Biochemist: The target is a YdhG-like domain-containing protein from unclassified Ignavibacteriota. Its site mixes greasy and aromatic side chains with lysines and asparagines, so a binder has to cover hydrocarbon without stranding polar groups. We begin with a 73-residue minibinder.

The target sequence is: MAVKYQFLEEYLETLPINQREIVEELDRYVLNSSDKISFKFSYGLPFYEYIKNVCYINCKKNGVVNLGFWNGKFLKDIPGLEFEGRVMIKAFTYRILEDINEEVLVYSLHEALRLQDEMY

The starting binder is: QISEENNEKGEEIMGELMNADDITEDELEKIVKQMLEIKNSVEKQIIEDFIDFVFSYPGYPEFAEQIKKKLQQ

Modelled complex:
């Protein structure tokens, strides 16, 4: 089942313009990482699943957009990917579109997929 | 038995946890108790996601282990 633009588009309409632009770009990078990634809307948030949860998007009231990596603990030494008080999940924090570091994000996504291939 | 009402409640509990900016140990404990009350009538995936997410909070290794056991029973 392909739940793509229609479902995400509805979520995007609930967001301020700046967060909407960031979410659109993150969705594109995540889905471009593998044709085996499926989108699902879970717990009121966009989730992306490979073998298991890979990452999710959380749009905070203060204007921050987090891209959280479910098994982030195992993604080591990645600039900008931080626990921020968490133990397992690490997240990138974006306030504006320019905060997206394409090279780091793409690397992180590929590493997350590689780790699932090894673990499962 | 899985219940539609409790599935919705489980999703709300999980969403509330994930959308919290800051959460205290006391607030987390209350949220966990809410999930424990309905765990036997909520889809397994919601419980597994909840366990995975709760373990992302530092400072309660013994508490987390007890919760994991209770949620998996």
């Amino acid at each position: 089942m392909a739940v793509k633009y229609q479902f995400l588009e509805e979520y995007l309409e609930t967001l301020p313009i700046n967060q909407r632009e960031i979410v659109e770009e993150l969705d594109r990078y995540v889905l471009n990482s593998s044709d085996k990634i499926s989108f699902k809307f879970s717990y009121g948030l966009p989730f992306y699943e490979y073998i298991k949860n890979v990452c999710y998007i959380n749009c905070k009231k203060n204007g921050v957009v987090n891209l959280g990596f479910w098994n982030g603990k195992f993604l080591k030494d990645i600039p900008g990917l931080e626990f921020e008080g968490r133990v397992m999940i690490k997240a990138f924090t974006y306030r504006i579109l320019e905060d997206i570091n394409e090279e780091v994000l793409v690397y992180s996504l590929h590493e997350a997929l590689r780790l699932q291939d090894e673990m499962y | 038995q899985i219940s539609e009402e409790n599935n919705e409640k489980g999703e709300e509990i999980m969403g509330e946890l994930m959308n919290a900016d800051d959460i205290t140990e006391d607030e987390l404990e209350k949220i966990v108790k809410q999930m424990l009350e309905i765990k036997n009538s909520v889809e397994k995936q919601i419980i597994e996601d909840f366990i995975d997410f709760v373990f992302s909070y530092p400072g309660y290794p013994e508490f987390a282990e007890q919760i994991k056991k209770k949620l998996q029973q």

Structural biologist: All the structures and binding effects here are computed, not measured. The binder's first helix lays M18 against target Y43, L45, F47 and Y56, while its third helix meets target Y43, W70 and I89.

Biochemist: Take D21T/D49T. Binder D21, in a loop, forms a salt bridge with target K60. D49, in helix 3, hydrogen-bonds to target Y43 and rests against Y43 and W70. Does the variant improve predicted complementarity?

Structural biologist: No, predicted binding worsens, and no reliable pose emerges. Threonine lacks aspartate's charge, so losing either carboxylate could be responsible. The start remains the working design.

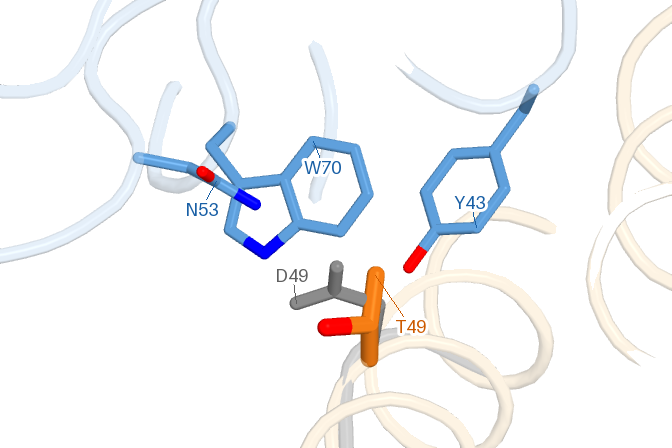
D49T near target Y43, N53 and W70, overlaid on the earlier pose, with the old side chain gray, the new one orange and target residues blue. The close-ups each come from a single predicted structure, whose polar contacts are dashed; the discussion ignores those that don't recur across predictions.

Biochemist: In M18L/F53I, binder M18 leaves that patch of target Y43, L45, F47 and Y56, and F53 in helix 3 gives up its place against target I89. How is the computed favourability of binding affected?

Structural biologist: It goes up, and this becomes the working design. L18 keeps methionine's partners, including a backbone hydrogen bond with target N58, while I53 meets target W70 and M88. The pose shifts, bringing binder L28 and Y57 onto M88 and F55 to target K73. Compact branched side chains may seat better, though neither change is tested alone.

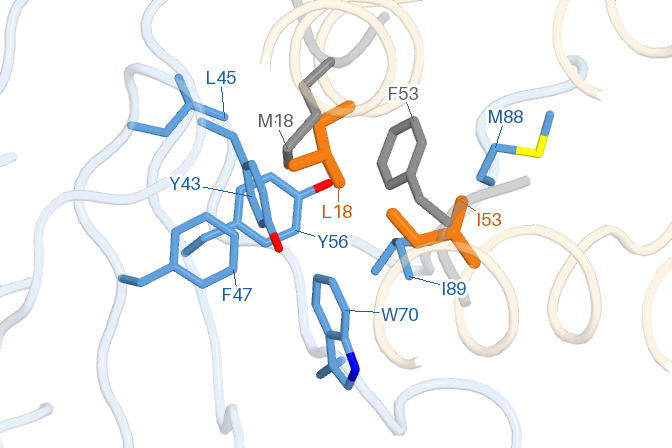
M18L/F53I among target Y43, L45, F47, Y56, W70, M88 and I89.

Biochemist: Estimate the effect of E8Y/D21Y. Binder E8, in helix 1, only grazes target M1, and D21 pairs with target K60.

Structural biologist: It likely impairs binding severely, with no dependable pose predicted. Tyrosine cannot replace the salt bridge and needs much more room. Both variants that remove D21 fare badly, which suggests its charge matters, although each carries another change.

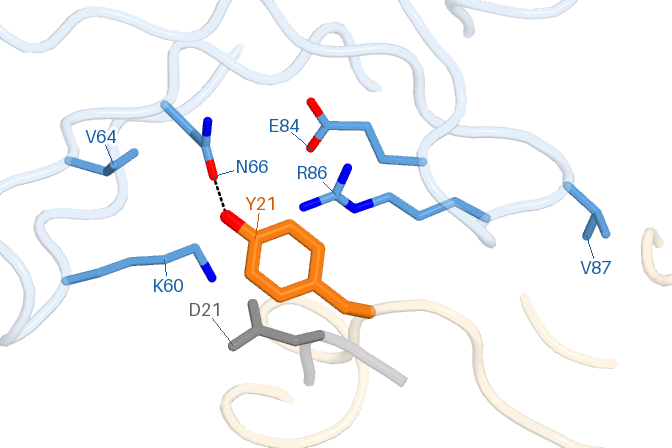
D21Y near target K60, E84, R86 and V87.

Biochemist: Binder M14, in helix 1, lies against target Y43. Loop residue F55 contacts target K73, with a backbone hydrogen bond too. Should M14Y/F55Y count as a predicted gain of binding?

Structural biologist: No, it is predicted to lose a great deal, and its placement is uncertain. A rigid ring may not fit where flexible methionine does, but the added hydroxyl at 55 could also contribute.

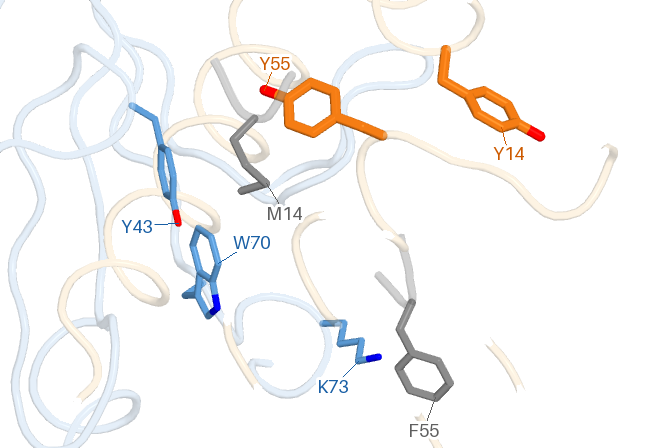
M14Y/F55Y overlaid on the earlier pose, with target Y43, W70 and K73.

Biochemist: Would M14K/L18R make a better binder? It replaces the methionine on target Y43 and the leucine on target Y43, L45, F47 and Y56.

Structural biologist: Probably not; it looks far worse, and the prediction settles on no convincing complex. Burying charges against these side chains would cost them their water with little in return.

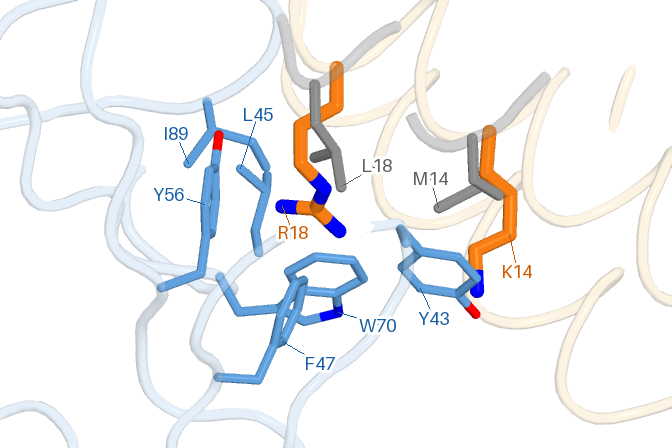
M14K/L18R overlaid on the earlier pose, with target Y43, L45, F47 and Y56.

Biochemist: L18K/P58L changes that same leucine, plus a binder loop proline that brushes target V87. Does the modelled complex tighten or loosen?

Structural biologist: It loosens greatly, again without a trustworthy pose. A positive charge at 18 is the common feature with the previous variant, so I suspect that, though removing proline may also disturb the loop.

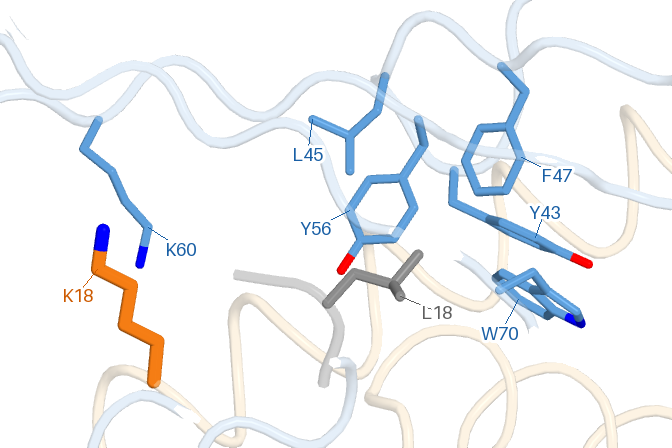
L18K overlaid on the earlier pose, with target Y43, L45, F47, Y56 and W70.

Biochemist: Does L17F/D49E improve the predicted fit? Binder L17, in helix 1, hardly reaches target M88, while D49 hydrogen-bonds to target Y43 and packs against it and W70.

Structural biologist: No, predicted binding worsens. E49 retains those contacts and adds a hydrogen bond to target N53, but F17 finds no lasting partner. Binder D52 loses target W70, and L28 loses M88. The longer acid may displace its neighbours, or the new ring may alter the helix packing. An extra hydrogen bond need not mean a net gain.

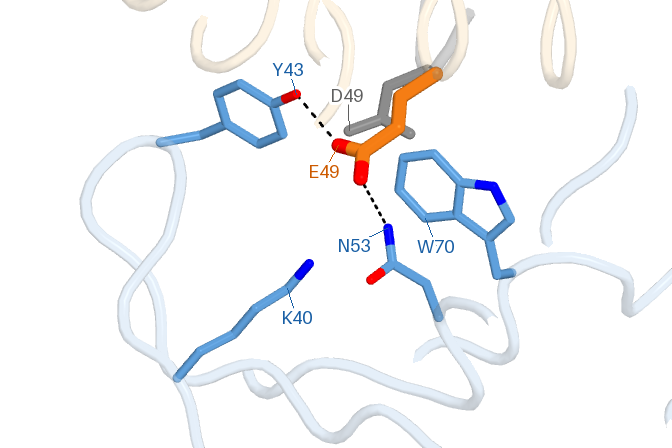
D49E beside target Y43, N53 and W70.

Biochemist: M14Y/I23D/Y57W changes the binder's methionine on target Y43 and two loop residues: I23, which skims target M88, and Y57, which leans on it. What happens to the computed favourability?

Structural biologist: It drops sharply, leaving no credible pose. M14Y recurs in a poor variant, but an acid or a bulky indole beside M88 could be just as unwelcome.

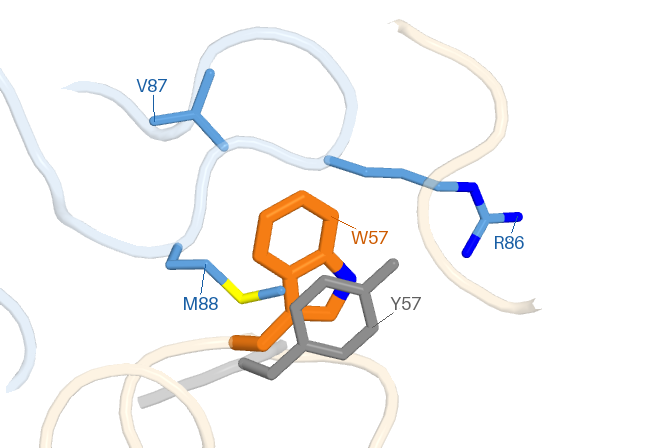
Y57W overlaid on the earlier pose, near target R86, V87 and M88.

Biochemist: Estimate E8D/L18F. Binder E8 has only its glancing contact with target M1, and L18 covers target Y43, L45, F47 and Y56.

Structural biologist: It likely impairs binding substantially. Yet D8 packs against M1, and F18 extends to target W70 and I89, while binder F55 loses its backbone hydrogen bond to target K73. The contacts don't readily explain so large a drop; the ring may be too big for the patch.

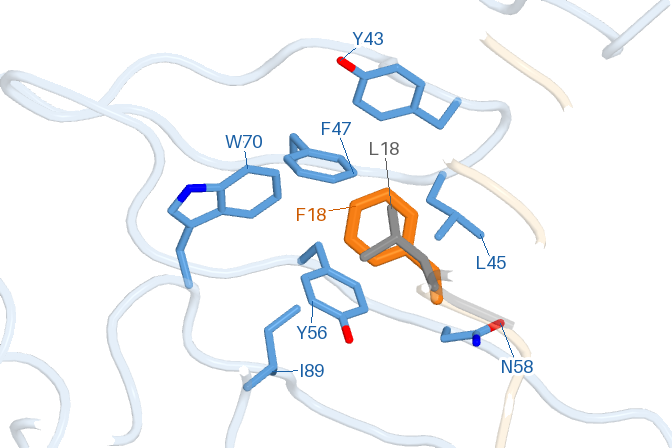
L18F among target Y43, L45, F47, Y56, W70 and I89.

Biochemist: Binder N19, in helix 1, hydrogen-bonds to target N58 and has a backbone hydrogen bond with K60. Loop residue S56 lightly touches target W70, K73 and M88. Is N19Q/S56P a predicted gain-of-binding variant?

Structural biologist: Yes, it gains in the model and becomes the working design. Q19 trades those hydrogen bonds for packing on target L45 and N58, and P56 rests on target K73 and F74. Binder L18 reaches W70, and binder D52 gains a salt bridge with the target's K52. Glutamine's extra methylene and proline's stiffening of the loop are both plausible reasons.

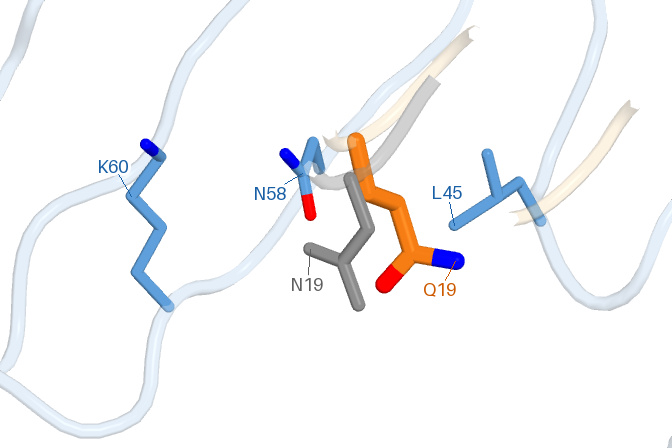
N19Q beside target L45, N58 and K60.

Biochemist: Would E29I/D52K make the binder better? E29, in helix 2, has no stable target contact. D52, in helix 3, has that salt bridge, packs on and hydrogen-bonds to target W70, and has a backbone hydrogen bond with K73.

Structural biologist: Probably, yes; the prediction improves, so both changes carry forward. Binder K52 lies along target W70 and M88 and hydrogen-bonds to N71. Lysine offers a hydrocarbon stem with a polar tip, which may outweigh the lost salt bridge. I29 stays away from the target, though an indirect contribution is possible.

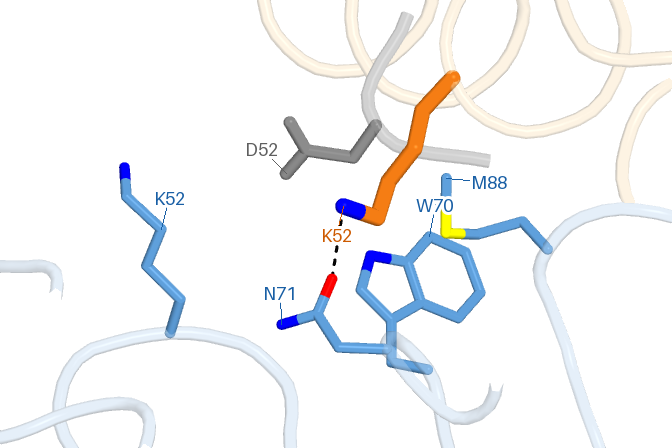
Binder D52K with the target's K52, W70, N71 and M88.

Biochemist: L18F/K52L replaces that binder lysine on target W70, M88 and N71, and the leucine now touching target Y43, L45, F47, Y56 and W70. Is the modelled complex tighter or looser?

Structural biologist: Looser. F18 keeps the same packing partners, and L52 reaches target I89 but cannot hydrogen-bond to N71. Binder Q19 swaps its packing for a hydrogen bond to target N58. Phenylalanine at 18 again accompanies a loss, so crowding is plausible, as is the missing polar tip.

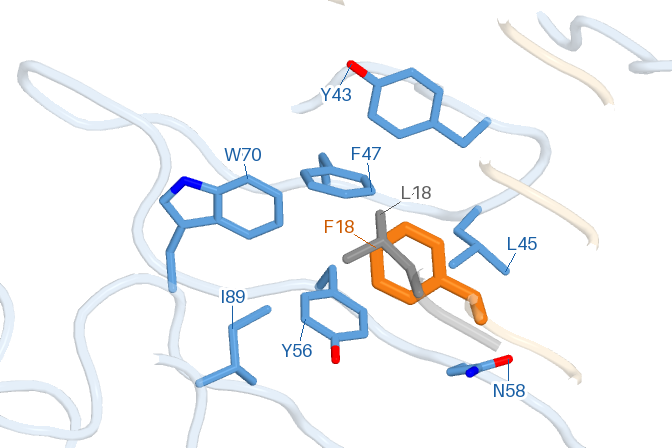
L18F with target Y43, L45, F47, Y56, N58 and W70.

Biochemist: Does E11M/Q19L/I46M improve modelled complementarity? Binder E11, in helix 1, packs on target Y43 and hydrogen-bonds to its backbone. Q19 lies on target L45 and N58, and I46, in helix 3, also meets Y43.

Structural biologist: No, predicted binding is much worse, with no well-defined pose. Polar groups at 11 and 19 may suit these partly polar surroundings, but the three changes can't be separated.

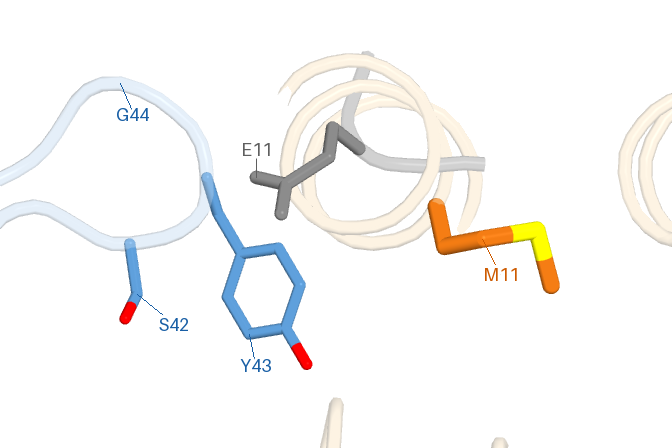
E11M overlaid on the earlier pose, beside target S42, Y43 and G44.

Biochemist: How does S3D/E8Q/Y57D affect the computed favourability? Binder S3, near the N terminus, and E8 now make no consistent target contact, and Y57 just brushes target V87.

Structural biologist: It rises, giving a new working design. D57 forms a salt bridge with target K73, Q8 grazes target M1 and A2, and D3 makes no steady contact. Binder E11 loses its hydrogen bond to the Y43 backbone. The new charge pair is the likeliest explanation, though it isn't isolated.

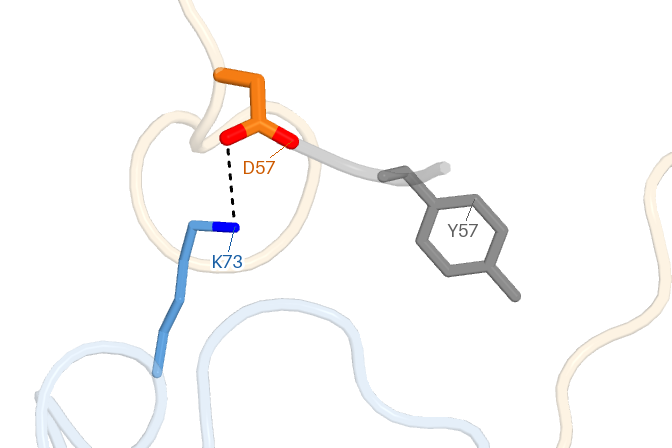
Y57D beside target K73, with the old binder overlaid on the new pose.

Biochemist: Estimate V32G/K33M. Both are binder helix 2 residues without persistent target contacts.

Structural biologist: It likely maintains binding at about the same level. Neither replacement engages the target, which probably explains it. The working design stays as it is.

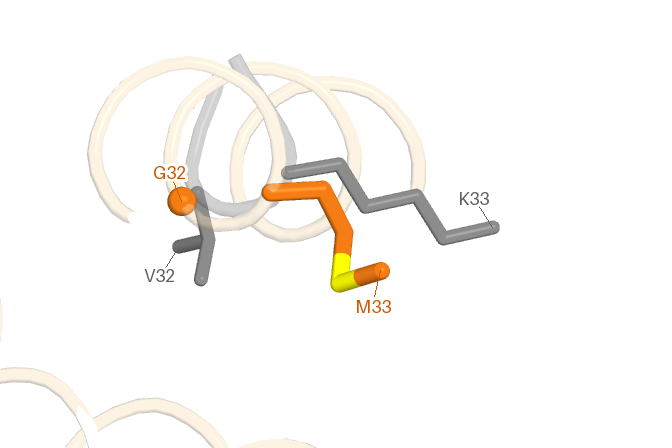
V32G/K33M, with no target residue close enough to draw.

Biochemist: Is E11D/K52D a predicted gain? Binder E11 rests on target Y43, and binder K52 spans target W70, M88 and N71.

Structural biologist: No, it loses binding in the model, and the pose shifts. D11 still touches Y43. D52 packs on and hydrogen-bonds to W70 but reaches neither M88 nor N71. That fits lysine's length being useful, although shortening residue 11 may matter too.

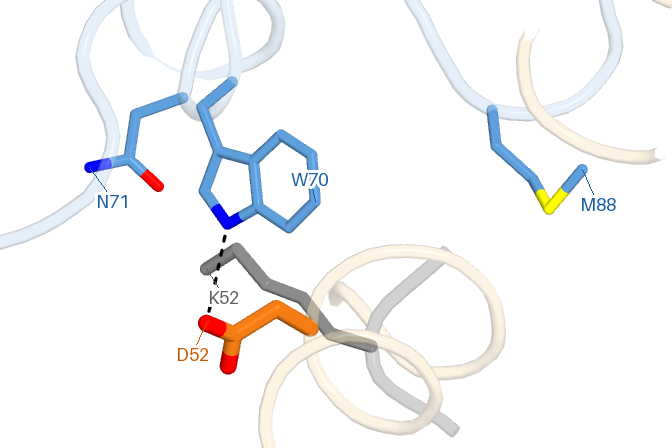
Binder K52D with target W70, N71 and M88.

Biochemist: Which design comes out best overall?

Structural biologist: The one carrying S3D/E8Q/M18L/N19Q/E29I/D52K/F53I/S56P/Y57D. It is predicted to bind far better than the start, with a confidently modelled interface.

Its sequence is: QIDEENNQKGEEIMGELLQADDITEDELIKIVKQMLEIKNSVEKQIIEDFIKIVFPDPGYPEFAEQIKKKLQQ

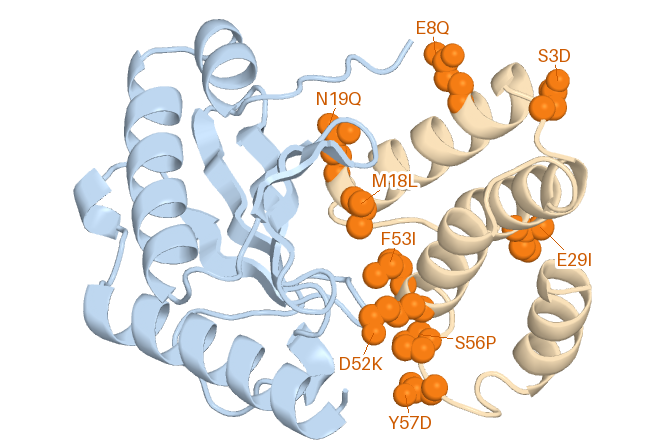
The whole final complex, with the target pale blue, the binder pale orange and side chains that differ from the start as orange spheres.

Biochemist: So what does this target want from a binder?

Structural biologist: The predictions favor a hydrophobic centre of moderate bulk: binder L18 against target Y43, L45, F47, Y56 and W70, M14 on Y43, and I53 against W70, M88 and I89. P56 ends up covering target V87 and M88.

Around that centre they favor polar side chains of the proper reach. Binder D21 and D57 pair with target K60 and K73, and D49 hydrogen-bonds to Y43. E11 packs on Y43, Q19 on target L45 and N58, and binder K52 runs across W70 and M88 to N71.

They disfavor positive charge or phenylalanine at binder position 18, tyrosine or lysine at 14, and replacing the aspartates at 21 and 49. Since every variant combines changes, the preferences seen repeatedly, especially at 18, deserve the most weight.